# Nanobody replacements against a Burkholderiales carrier domain-containing protein

A phenylalanine on one of the target's helices sits in the middle of the site, with aliphatic side chains around it and a serine and acidic loop residues nearby. The target is a carrier domain-containing protein from Burkholderiales, possibly a single domain of it, and the binder is a 118-residue nanobody. All structures and binding effects here are computed, not measured.

Target sequence: MTTVHTQGIEQLRHWLESRNKEGVEITDDLDLIEARLVDSLSFVEFIYIISEASGQEVDPENLDLEKLKTLRAIAQTYF

Starting nanobody: QVKLEESGGGLVQAGGSLRLSCAASGSIKGIVIMGWFRQAPGKEREFVADIILAFGLPYYADSVKGRFTIYRDNYKNTVYLQMNSLKPEDTAVYYCNARGLFPPGGYWGQGTQVTVSS

Predicted starting complex, target first:
């Protein structure tokens, strides 16, 4: 499996799978927002999970959409 | 603490328009999303529209798509809901909601009544 292997990213994958009602394949390059795995109602929980899983603060004042769209980008930025 | 101040509600004929405003003040730098929920008598509060402030990225409930438009001001502390083609089904108390990492669920306004007569 060609997935990001950082220890904390598995927590984020689990959270995304719990929301994956349509059963789409969650690859490292899937646009999580276009796929509707993350929307405005879940966005705050999404950034919270990233903070908890990575141990790094996701700064609400410096959010960058391109760094939050995919598991690959999230891993490279926060993990 | 964040204070949310809603305005713009009222009574309007079906087919008409209203614009709601919600201004946030206080410790607003942690707010990520602002938007609107509504509650009709005897029903649960339901999502209407919100916007991720940093991205200007709006989201809408299916029941309002194409009729309602949410947008923010340049300072990202006020959101507007332009409500066109209003229907009696849109009658509700509209609540502003502002969300960030804390507190869970965010902050709520006291609500503004929108009444659409047939």
């Amino acid at each position: 499996m060609t997935t990001v292997h950082t220890q904390g990213i598995e927590q984020l994958r689990h959270w995304l799978e719990s929301r994956n009602k349509e059963g789409v394949e969650i690859t490292d390059d899937l646009d999580l927002i276009e796929a509707r795995l993350v929307d405005s109602l879940s966005f705050v929980e999404f950034i919270y999970i990233i903070s908890e899983a990575s141990g790094q603060e996701v700064d609400p004042e410096n959010l960058d959409l391109e760094k939050l769209k995919t598991l690959r980008a999230i891993a490279q930025t926060y993990f | 603490q964040v204070k949310l101040e809603e305005s713009g509600g009222g009574l309007v004929q079906a087919g008409g328009s209203l614009r709601l405003s919600c201004a946030a003040s206080g410790s607003i730098k942690g707010i990520v999303i602002m938007g609107w929920f509504r509650q009709a008598p005897g029903k649960e509060r339901e999502f209407v529209a919100d916007i991720i402030l940093a991205f200007g990225l709006p989201y809408y409930a299916d029941s309002v798509k194409g009729r309602f438009t949410i947008y923010r001001d340049n300072y990202k502390n006020t959101v507007y809901l332009q409500m066109n083609s209003l229907k009696p089904e849109d009658t509700a108390v509209y609540y502003c909601n502002a969300r960030g990492l804390f507190p869970p669920g965010g902050y709520w306004g006291q609500g503004t009544q929108v009444t659409v007569s047939s």

Numbering runs sequentially along each chain and follows no antibody scheme. In the starting model, side chains from the binder's CDR1 and CDR2 gather around that phenylalanine, target Phe43, while CDR3 reaches target Ile47 and Tyr48. Every replacement is in the binder, and each candidate is built on the current lead, initially the starting nanobody.

## Val32Leu

The binder bearing Val32Leu is predicted to engage the target more tightly than the starting nanobody does. In CDR1, valine rests against target Phe43 and Pro60. Leucine keeps both and adds target Val44, while binder Ile52 gains contact with target Ser40. The longer side chain probably fills this hydrophobic patch better. This candidate becomes the current lead.

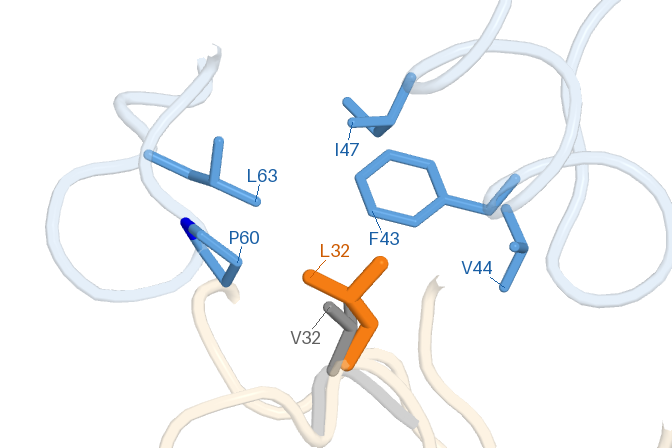
Val32Leu beside target Phe43, Val44 and Pro60, with the old side chain in gray, the new one in orange and target residues in blue. Dashes in these pictures mark polar contacts in a single prediction; the text follows the consensus of the predictions, so the two can differ.

## Leu32Lys, Asp50Gly and Tyr59Asn

With Leu32Lys, Asp50Gly and Tyr59Asn in place, the binder plausibly binds far worse, according to the model. No reliable bound arrangement emerges. Lysine brings a charge to the hydrophobic patch. In CDR2, glycine removes the side chain that hydrogen-bonds to target Ser40, and asparagine replaces the ring lying against target Asp39 and Ser40. Any of these could be responsible, and none is kept.

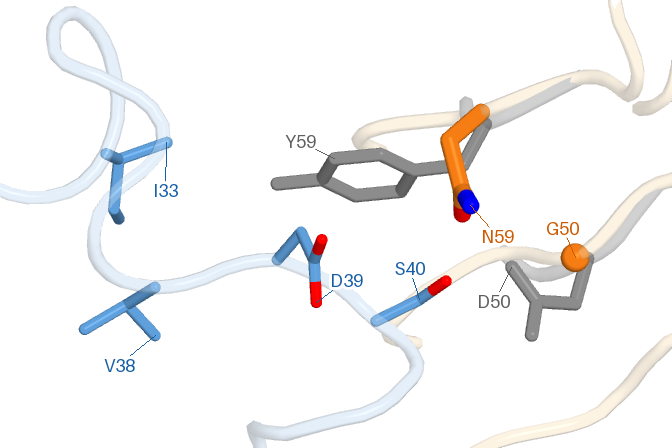
Tyr59Asn and Asp50Gly, laid onto the earlier design's pose, near target Val38, Asp39 and Ser40.

## Phe55Met and Leu101Gly

For Phe55Met with Leu101Gly, the model predicts severely impaired binding. It cannot place this candidate with confidence. In the current lead, the CDR2 phenylalanine nestles among target Phe43, Leu63, Asp64, Leu65 and Leu68, and the CDR3 leucine touches target Tyr48. Trading a rigid ring for a flexible chain and removing the leucine side chain may loosen both patches. The pair is discarded.

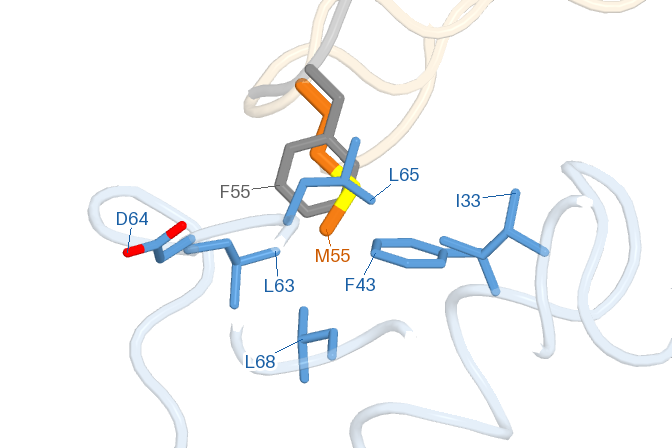
Phe55Met among target Phe43, Leu63, Asp64, Leu65 and Leu68.

## Phe55Glu

Compared with the current lead, Phe55Glu produces much looser predicted binding. Of the ring's partners, glutamate packs only against target Leu65, and its negative charge lies close to target Asp64. Binder Leu32, Ile52 and Ala54 also lose contacts. Lost hydrophobic packing and charge repulsion probably both contribute, so Phe55 stays.

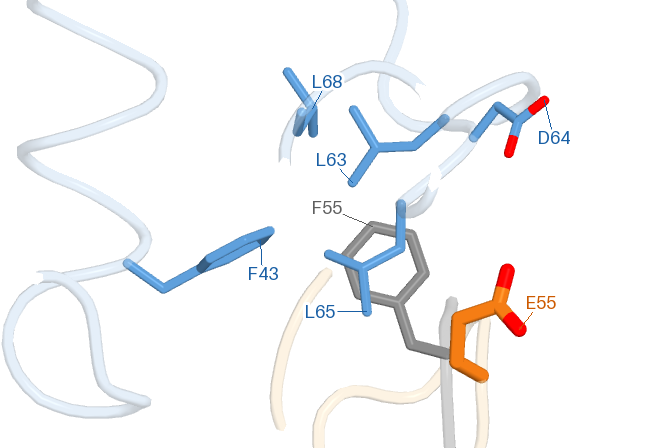
Phe55Glu with target Phe43, Asp64 and Leu65.

## Gly30Asp, Leu32Val and Pro103Tyr

The predicted call for Gly30Asp, Leu32Val and Pro103Tyr is weakened binding. In CDR1, position 30 only grazes target Pro60 either way, and CDR3 position 103 makes no lasting contact. Valine retains the leucine's partners and adds target Ile47, so the contacts do not explain the decline. The earlier preference for leucine makes the reversal a suspect. The current lead stands.

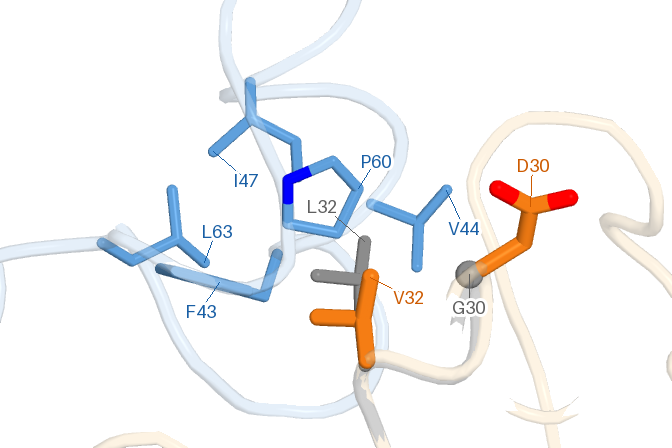
Leu32Val and Gly30Asp near target Phe43, Val44, Ile47 and Pro60.

## Leu57Ile and Gly100Ala

The binder bearing Leu57Ile and Gly100Ala is expected to engage the target more tightly than the current lead does. In CDR2, isoleucine keeps the leucine's contact with target Leu65 but loses target Ile33. In CDR3, alanine just brushes target Val44, as glycine does. The contacts offer no explanation, although both new residues could restrict loop motion. Both are carried forward in the new lead.

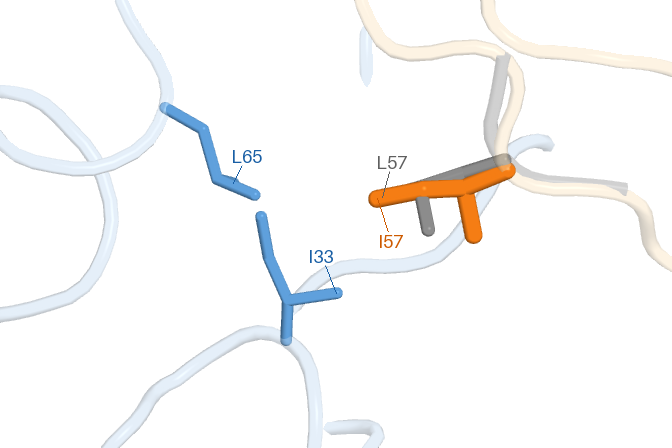
Leu57Ile beside target Ile33 and Leu65.

## Ile28Thr

With Ile28Thr in place, predicted binding is about the same. Neither residue at this CDR1 position touches the target consistently, which may be why a smaller, polar side chain is tolerated. Binder Leu32 picks up target Ile47 without evident benefit. The replacement is not adopted.

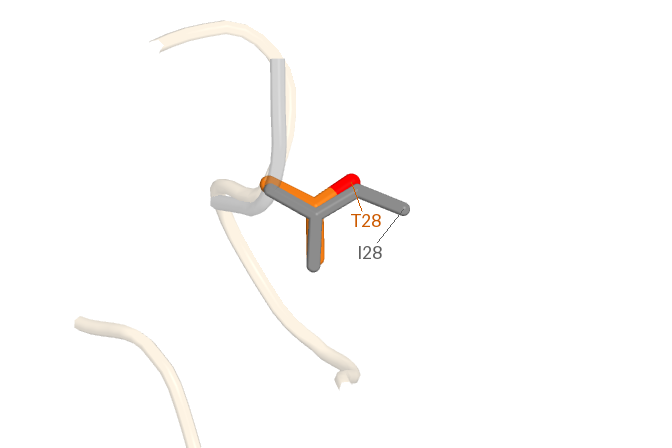
Ile28Thr, with no target residue close enough to be drawn.

## Asp50Leu and Phe55Asp

For Asp50Leu with Phe55Asp, the model predicts heavily impaired binding. The candidate has no dependable pose. Leucine cannot form the aspartate's hydrogen bond to target Ser40, and the new aspartate would bring a short, charged side chain to the hydrophobic cluster beside target Asp64. The latter echoes Phe55Glu, but the two effects cannot be separated. Neither replacement is kept.

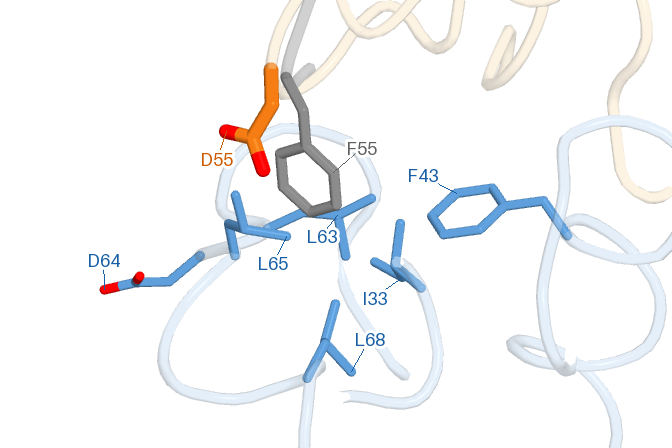
Phe55Asp, laid onto the earlier design's pose, near target Phe43, Leu63, Asp64 and Leu65.

## Ile33Val, Pro58Thr and Pro103Tyr

Together, Ile33Val, Pro58Thr and Pro103Tyr produce roughly equivalent predicted binding. The shorter valine in CDR1 gives up target Ser40 but still meets target Phe43, and binder Leu32 gains target Ile47. Position 58 in CDR2 and position 103 have no stable contact before or after. The hydrophobic core appears preserved, and the current lead is unchanged.

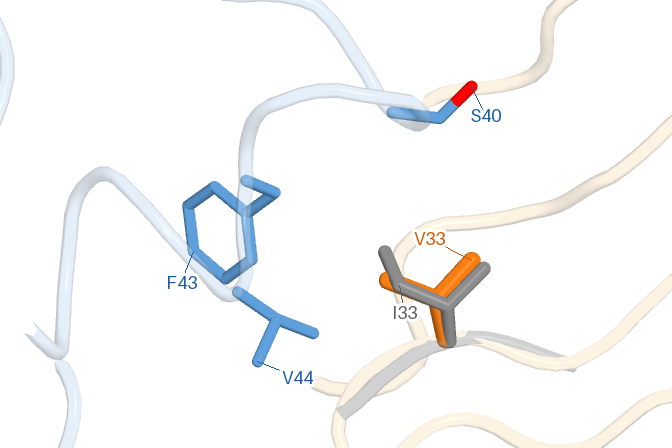
Ile33Val beside target Ser40, Phe43 and Val44.

## Tyr59Val

The predicted call for Tyr59Val is greatly weakened binding. The tyrosine lies along target Arg36, Asp39 and Ser40, whereas valine touches target Ser40 and Leu41. Binder Ile57 also loses its hold on target Leu65. A small branched side chain probably cannot cover this polar edge as a broad ring does. Tyr59 stays.

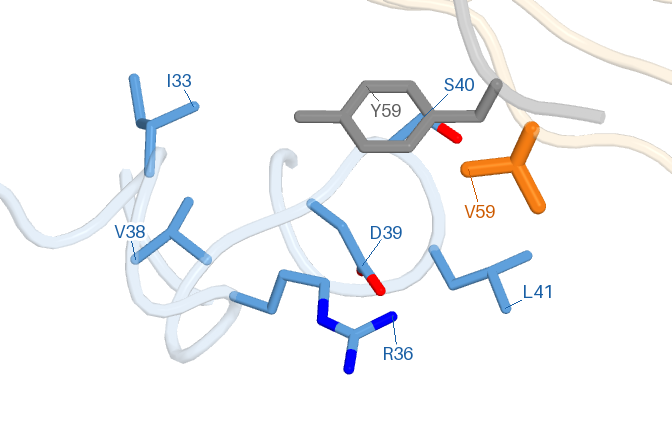
Tyr59Val with target Arg36, Asp39, Ser40 and Leu41.

## Phe55Leu and Leu101Trp

The binder bearing Phe55Leu and Leu101Trp is predicted to engage the target far less tightly than the current lead does. Leucine at 55 retains target Phe43, Leu63 and Leu65 but loses Asp64. Tryptophan keeps target Ile47 and Tyr48 and extends to Ser51. Leucine may underfill its site, or tryptophan may be too bulky for its own. The pair is dropped.

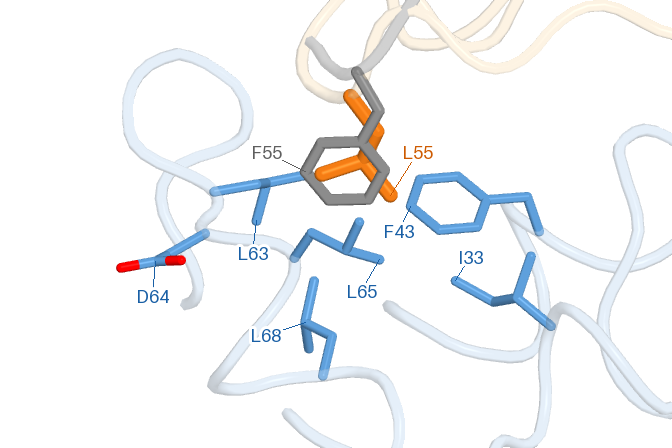
Phe55Leu among target Phe43, Leu63, Asp64 and Leu65.

## Leu32Ile and Arg99Gly

With Leu32Ile and Arg99Gly in place, the modelled binder plausibly binds much worse. Isoleucine meets the same target residues as leucine. In CDR3, arginine lightly touches target Ser40, Leu41 and Val44, while glycine skims only Val44. Binder Ile33 also loses target Phe43. Removing the arginine may loosen the loop and disturb neighboring packing, though this candidate alone cannot show that. Neither replacement is retained.

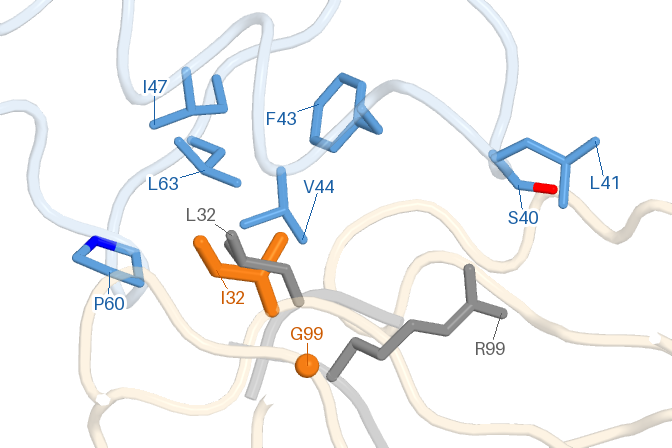
Leu32Ile and Arg99Gly with target Ser40, Phe43, Val44 and Pro60.

## Asp50Ser

For Asp50Ser, the model predicts impaired binding. Serine still hydrogen-bonds to target Ser40, and binder Leu32 gains target Ile47, so no lost contact accounts for the result. A charged carboxylate may accept the bond more strongly, or at a better distance, than a short neutral hydroxyl. Asp50 stays.

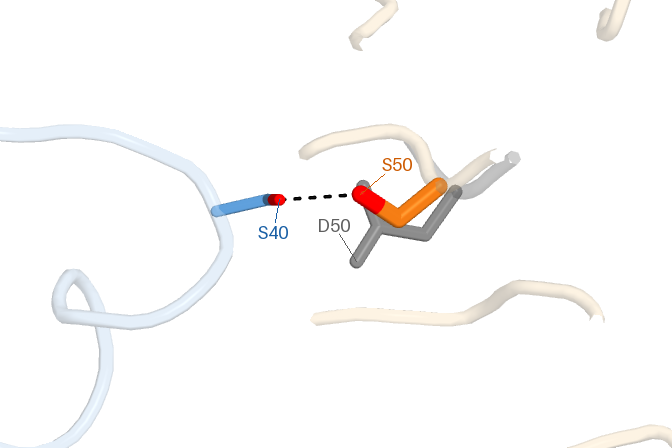
Asp50Ser beside target Ser40.

## Leu32Asn and Ala54Leu

Relative to the current lead, Leu32Asn with Ala54Leu produces far looser predicted binding. The model settles on no convincing complex. Asparagine would set a polar amide against target Phe43, Val44 and Pro60. In CDR2, leucine may crowd the spot where alanine already touches target Leu63. Either could be the cause, and both are left out.

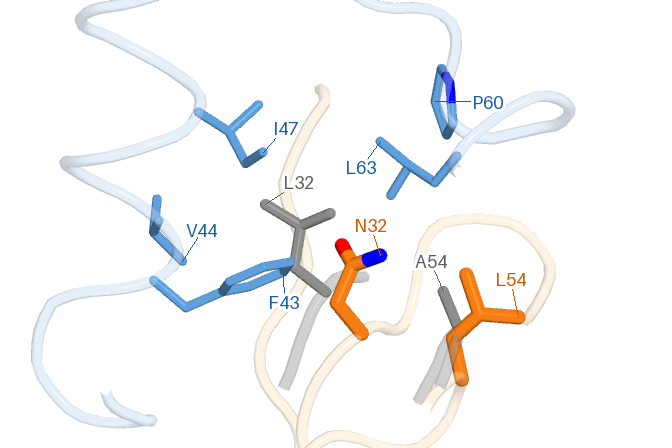
Leu32Asn and Ala54Leu near target Phe43, Val44, Pro60 and Leu63.

## Leu32Ile

The predicted call for Leu32Ile alone is weakened binding. Isoleucine keeps target Phe43, Val44 and Pro60 and adds Leu63, and binder Arg99 gains a hydrogen bond to the backbone of target Ser40. However, binder Leu101 loses target Tyr48. Like valine, isoleucine branches close to the backbone, a shape that may suit this patch less well. The larger drop when paired with Arg99Gly suggests that the arginine matters too. Leu32 stays.

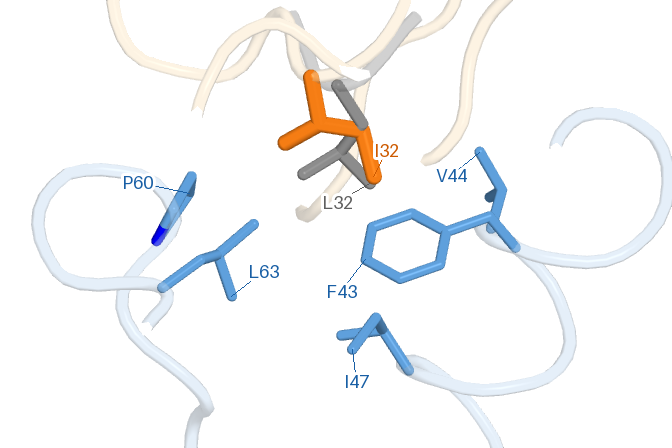
Leu32Ile among target Phe43, Val44, Pro60 and Leu63.

## Lys29Ala, Asp50Tyr and Tyr59His

The binder bearing Lys29Ala, Asp50Tyr and Tyr59His is expected to engage the target much less tightly than the current lead does. Alanine in CDR1 still touches target Glu61 but lacks lysine's complementary charge. Tyrosine at 50 exchanges the hydrogen bond for packing against target Ser40 and Leu41. Histidine leaves target Arg36, Asp39 and Ser40 for Leu41. Disruption around target Ser40 is a likely contributor, and the set is discarded.

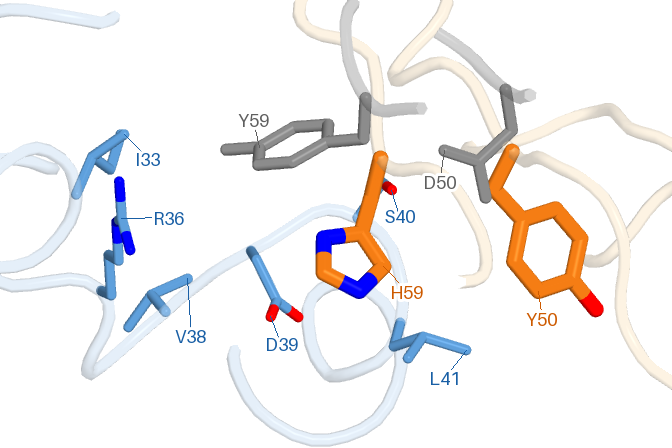
Tyr59His and Asp50Tyr near target Arg36, Asp39, Ser40 and Leu41.

## Gly30Arg, Ile33Val and Phe102Gly

With Gly30Arg, Ile33Val and Phe102Gly in place, the binder plausibly binds better, according to the model. Arginine, like glycine, only grazes target Pro60. Valine again keeps target Phe43 and releases Ser40, and CDR3 position 102 has no persistent contact either way. Elsewhere, binder Leu32 gains target Ile47, and binder Arg99 hydrogen-bonds to the backbone of target Ser40. The benefit may be indirect, and no single replacement can be credited. All three enter the current lead.

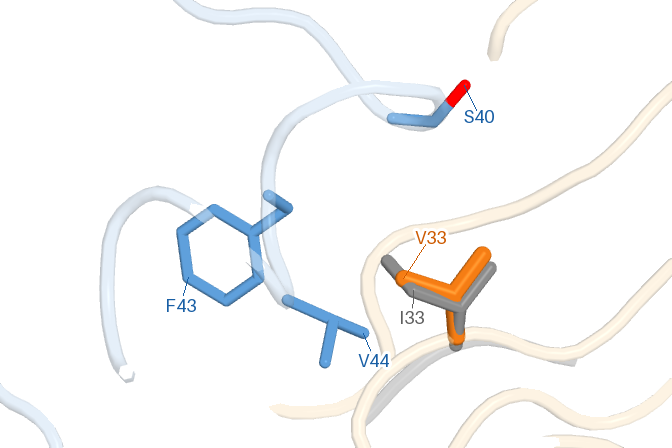
Ile33Val with target Ser40, Phe43 and Val44.

## Tyr59Phe, Arg99Gly and Leu101Tyr

For Tyr59Phe, Arg99Gly and Leu101Tyr, the model predicts sharply impaired binding. Phenylalanine preserves the contacts with target Asp39 and Ser40, but glycine forfeits the hydrogen bond to the Ser40 backbone. Tyrosine at 101 keeps target Ile47 and Tyr48, adds Pro60 and hydrogen-bonds to Ser51, while the backbone of binder Gly102 bonds to target Tyr48. These additions do not rescue the candidate. Losing the arginine is again a suspect, and none of the three is kept.

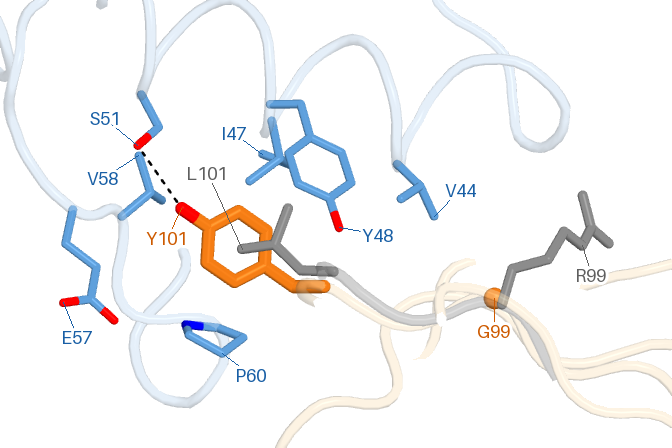
Leu101Tyr and Arg99Gly with target Val44, Ile47, Tyr48, Ser51 and Pro60.

## Tyr59Asp

Compared with the current lead, Tyr59Asp produces looser predicted binding. Aspartate forms a salt bridge with target Arg36, but it gives up the ring's packing against target Asp39 and Ser40 and sits near the like charge of Asp39. Binder Arg99 also loses its hydrogen bond. The salt bridge may explain why the penalty is milder than with valine. Tyr59 stays.

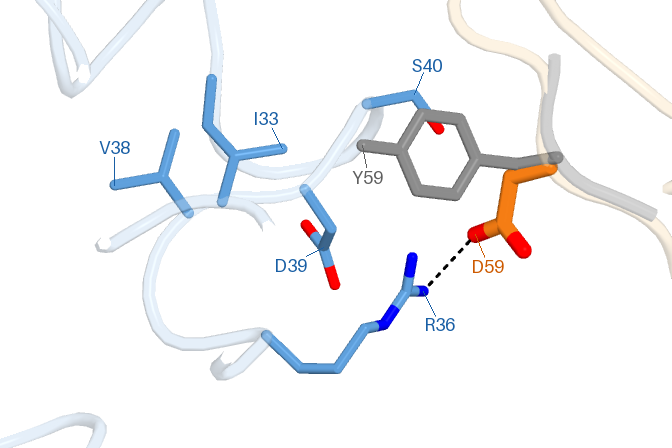
Tyr59Asp with target Arg36, Asp39 and Ser40.

## The resulting design

The best design carries Gly30Arg, Val32Leu, Ile33Val, Leu57Ile, Gly100Ala and Phe102Gly. It is predicted to bind far better than the starting nanobody, with a confidently modelled interface.

Final sequence: QVKLEESGGGLVQAGGSLRLSCAASGSIKRILVMGWFRQAPGKEREFVADIILAFGIPYYADSVKGRFTIYRDNYKNTVYLQMNSLKPEDTAVYYCNARALGPPGGYWGQGTQVTVSS

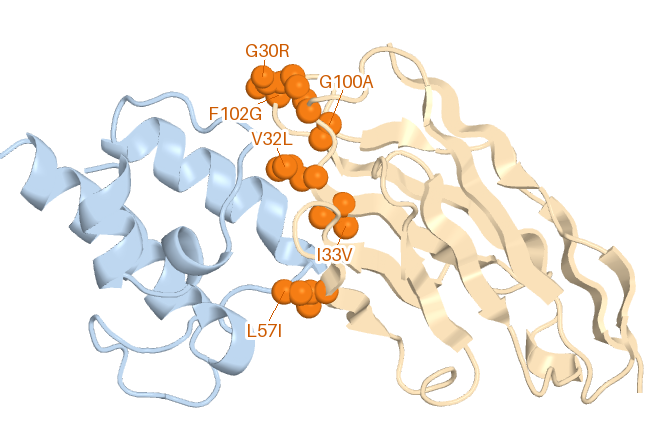
The whole final complex, with the target in pale blue, the binder in pale orange and side chains that differ from the start as orange spheres.

## What this target wants from a binder

The predictions favor closely fitted hydrophobic side chains around target Phe43. At binder position 32, leucine is preferred to valine or isoleucine against target Phe43, Val44, Ile47 and Pro60. Binder Phe55 sets an aromatic ring among target Phe43, Leu63, Leu65 and Leu68, and every candidate lacking it fares far worse. Binder Val33, Ile52, Ala54 and Ile57 complete this nonpolar surface. Binder Leu101 covers target Ile47 and Tyr48, though it is never varied alone.

Around target Ser40, the predictions favor a carboxylate at binder position 50, a broad tyrosine ring at 59 and probably arginine at 99, which can bond to the target backbone. Binder positions 28, 58 and 103 make no lasting contact and appear more tolerant.

The models argue against polar or charged side chains in the hydrophobic patches, acids beside target Asp39 or Asp64, and small residues at binder positions 59 or 99. An extra contact or salt bridge is not by itself a sign of tighter predicted binding, especially when it costs existing packing.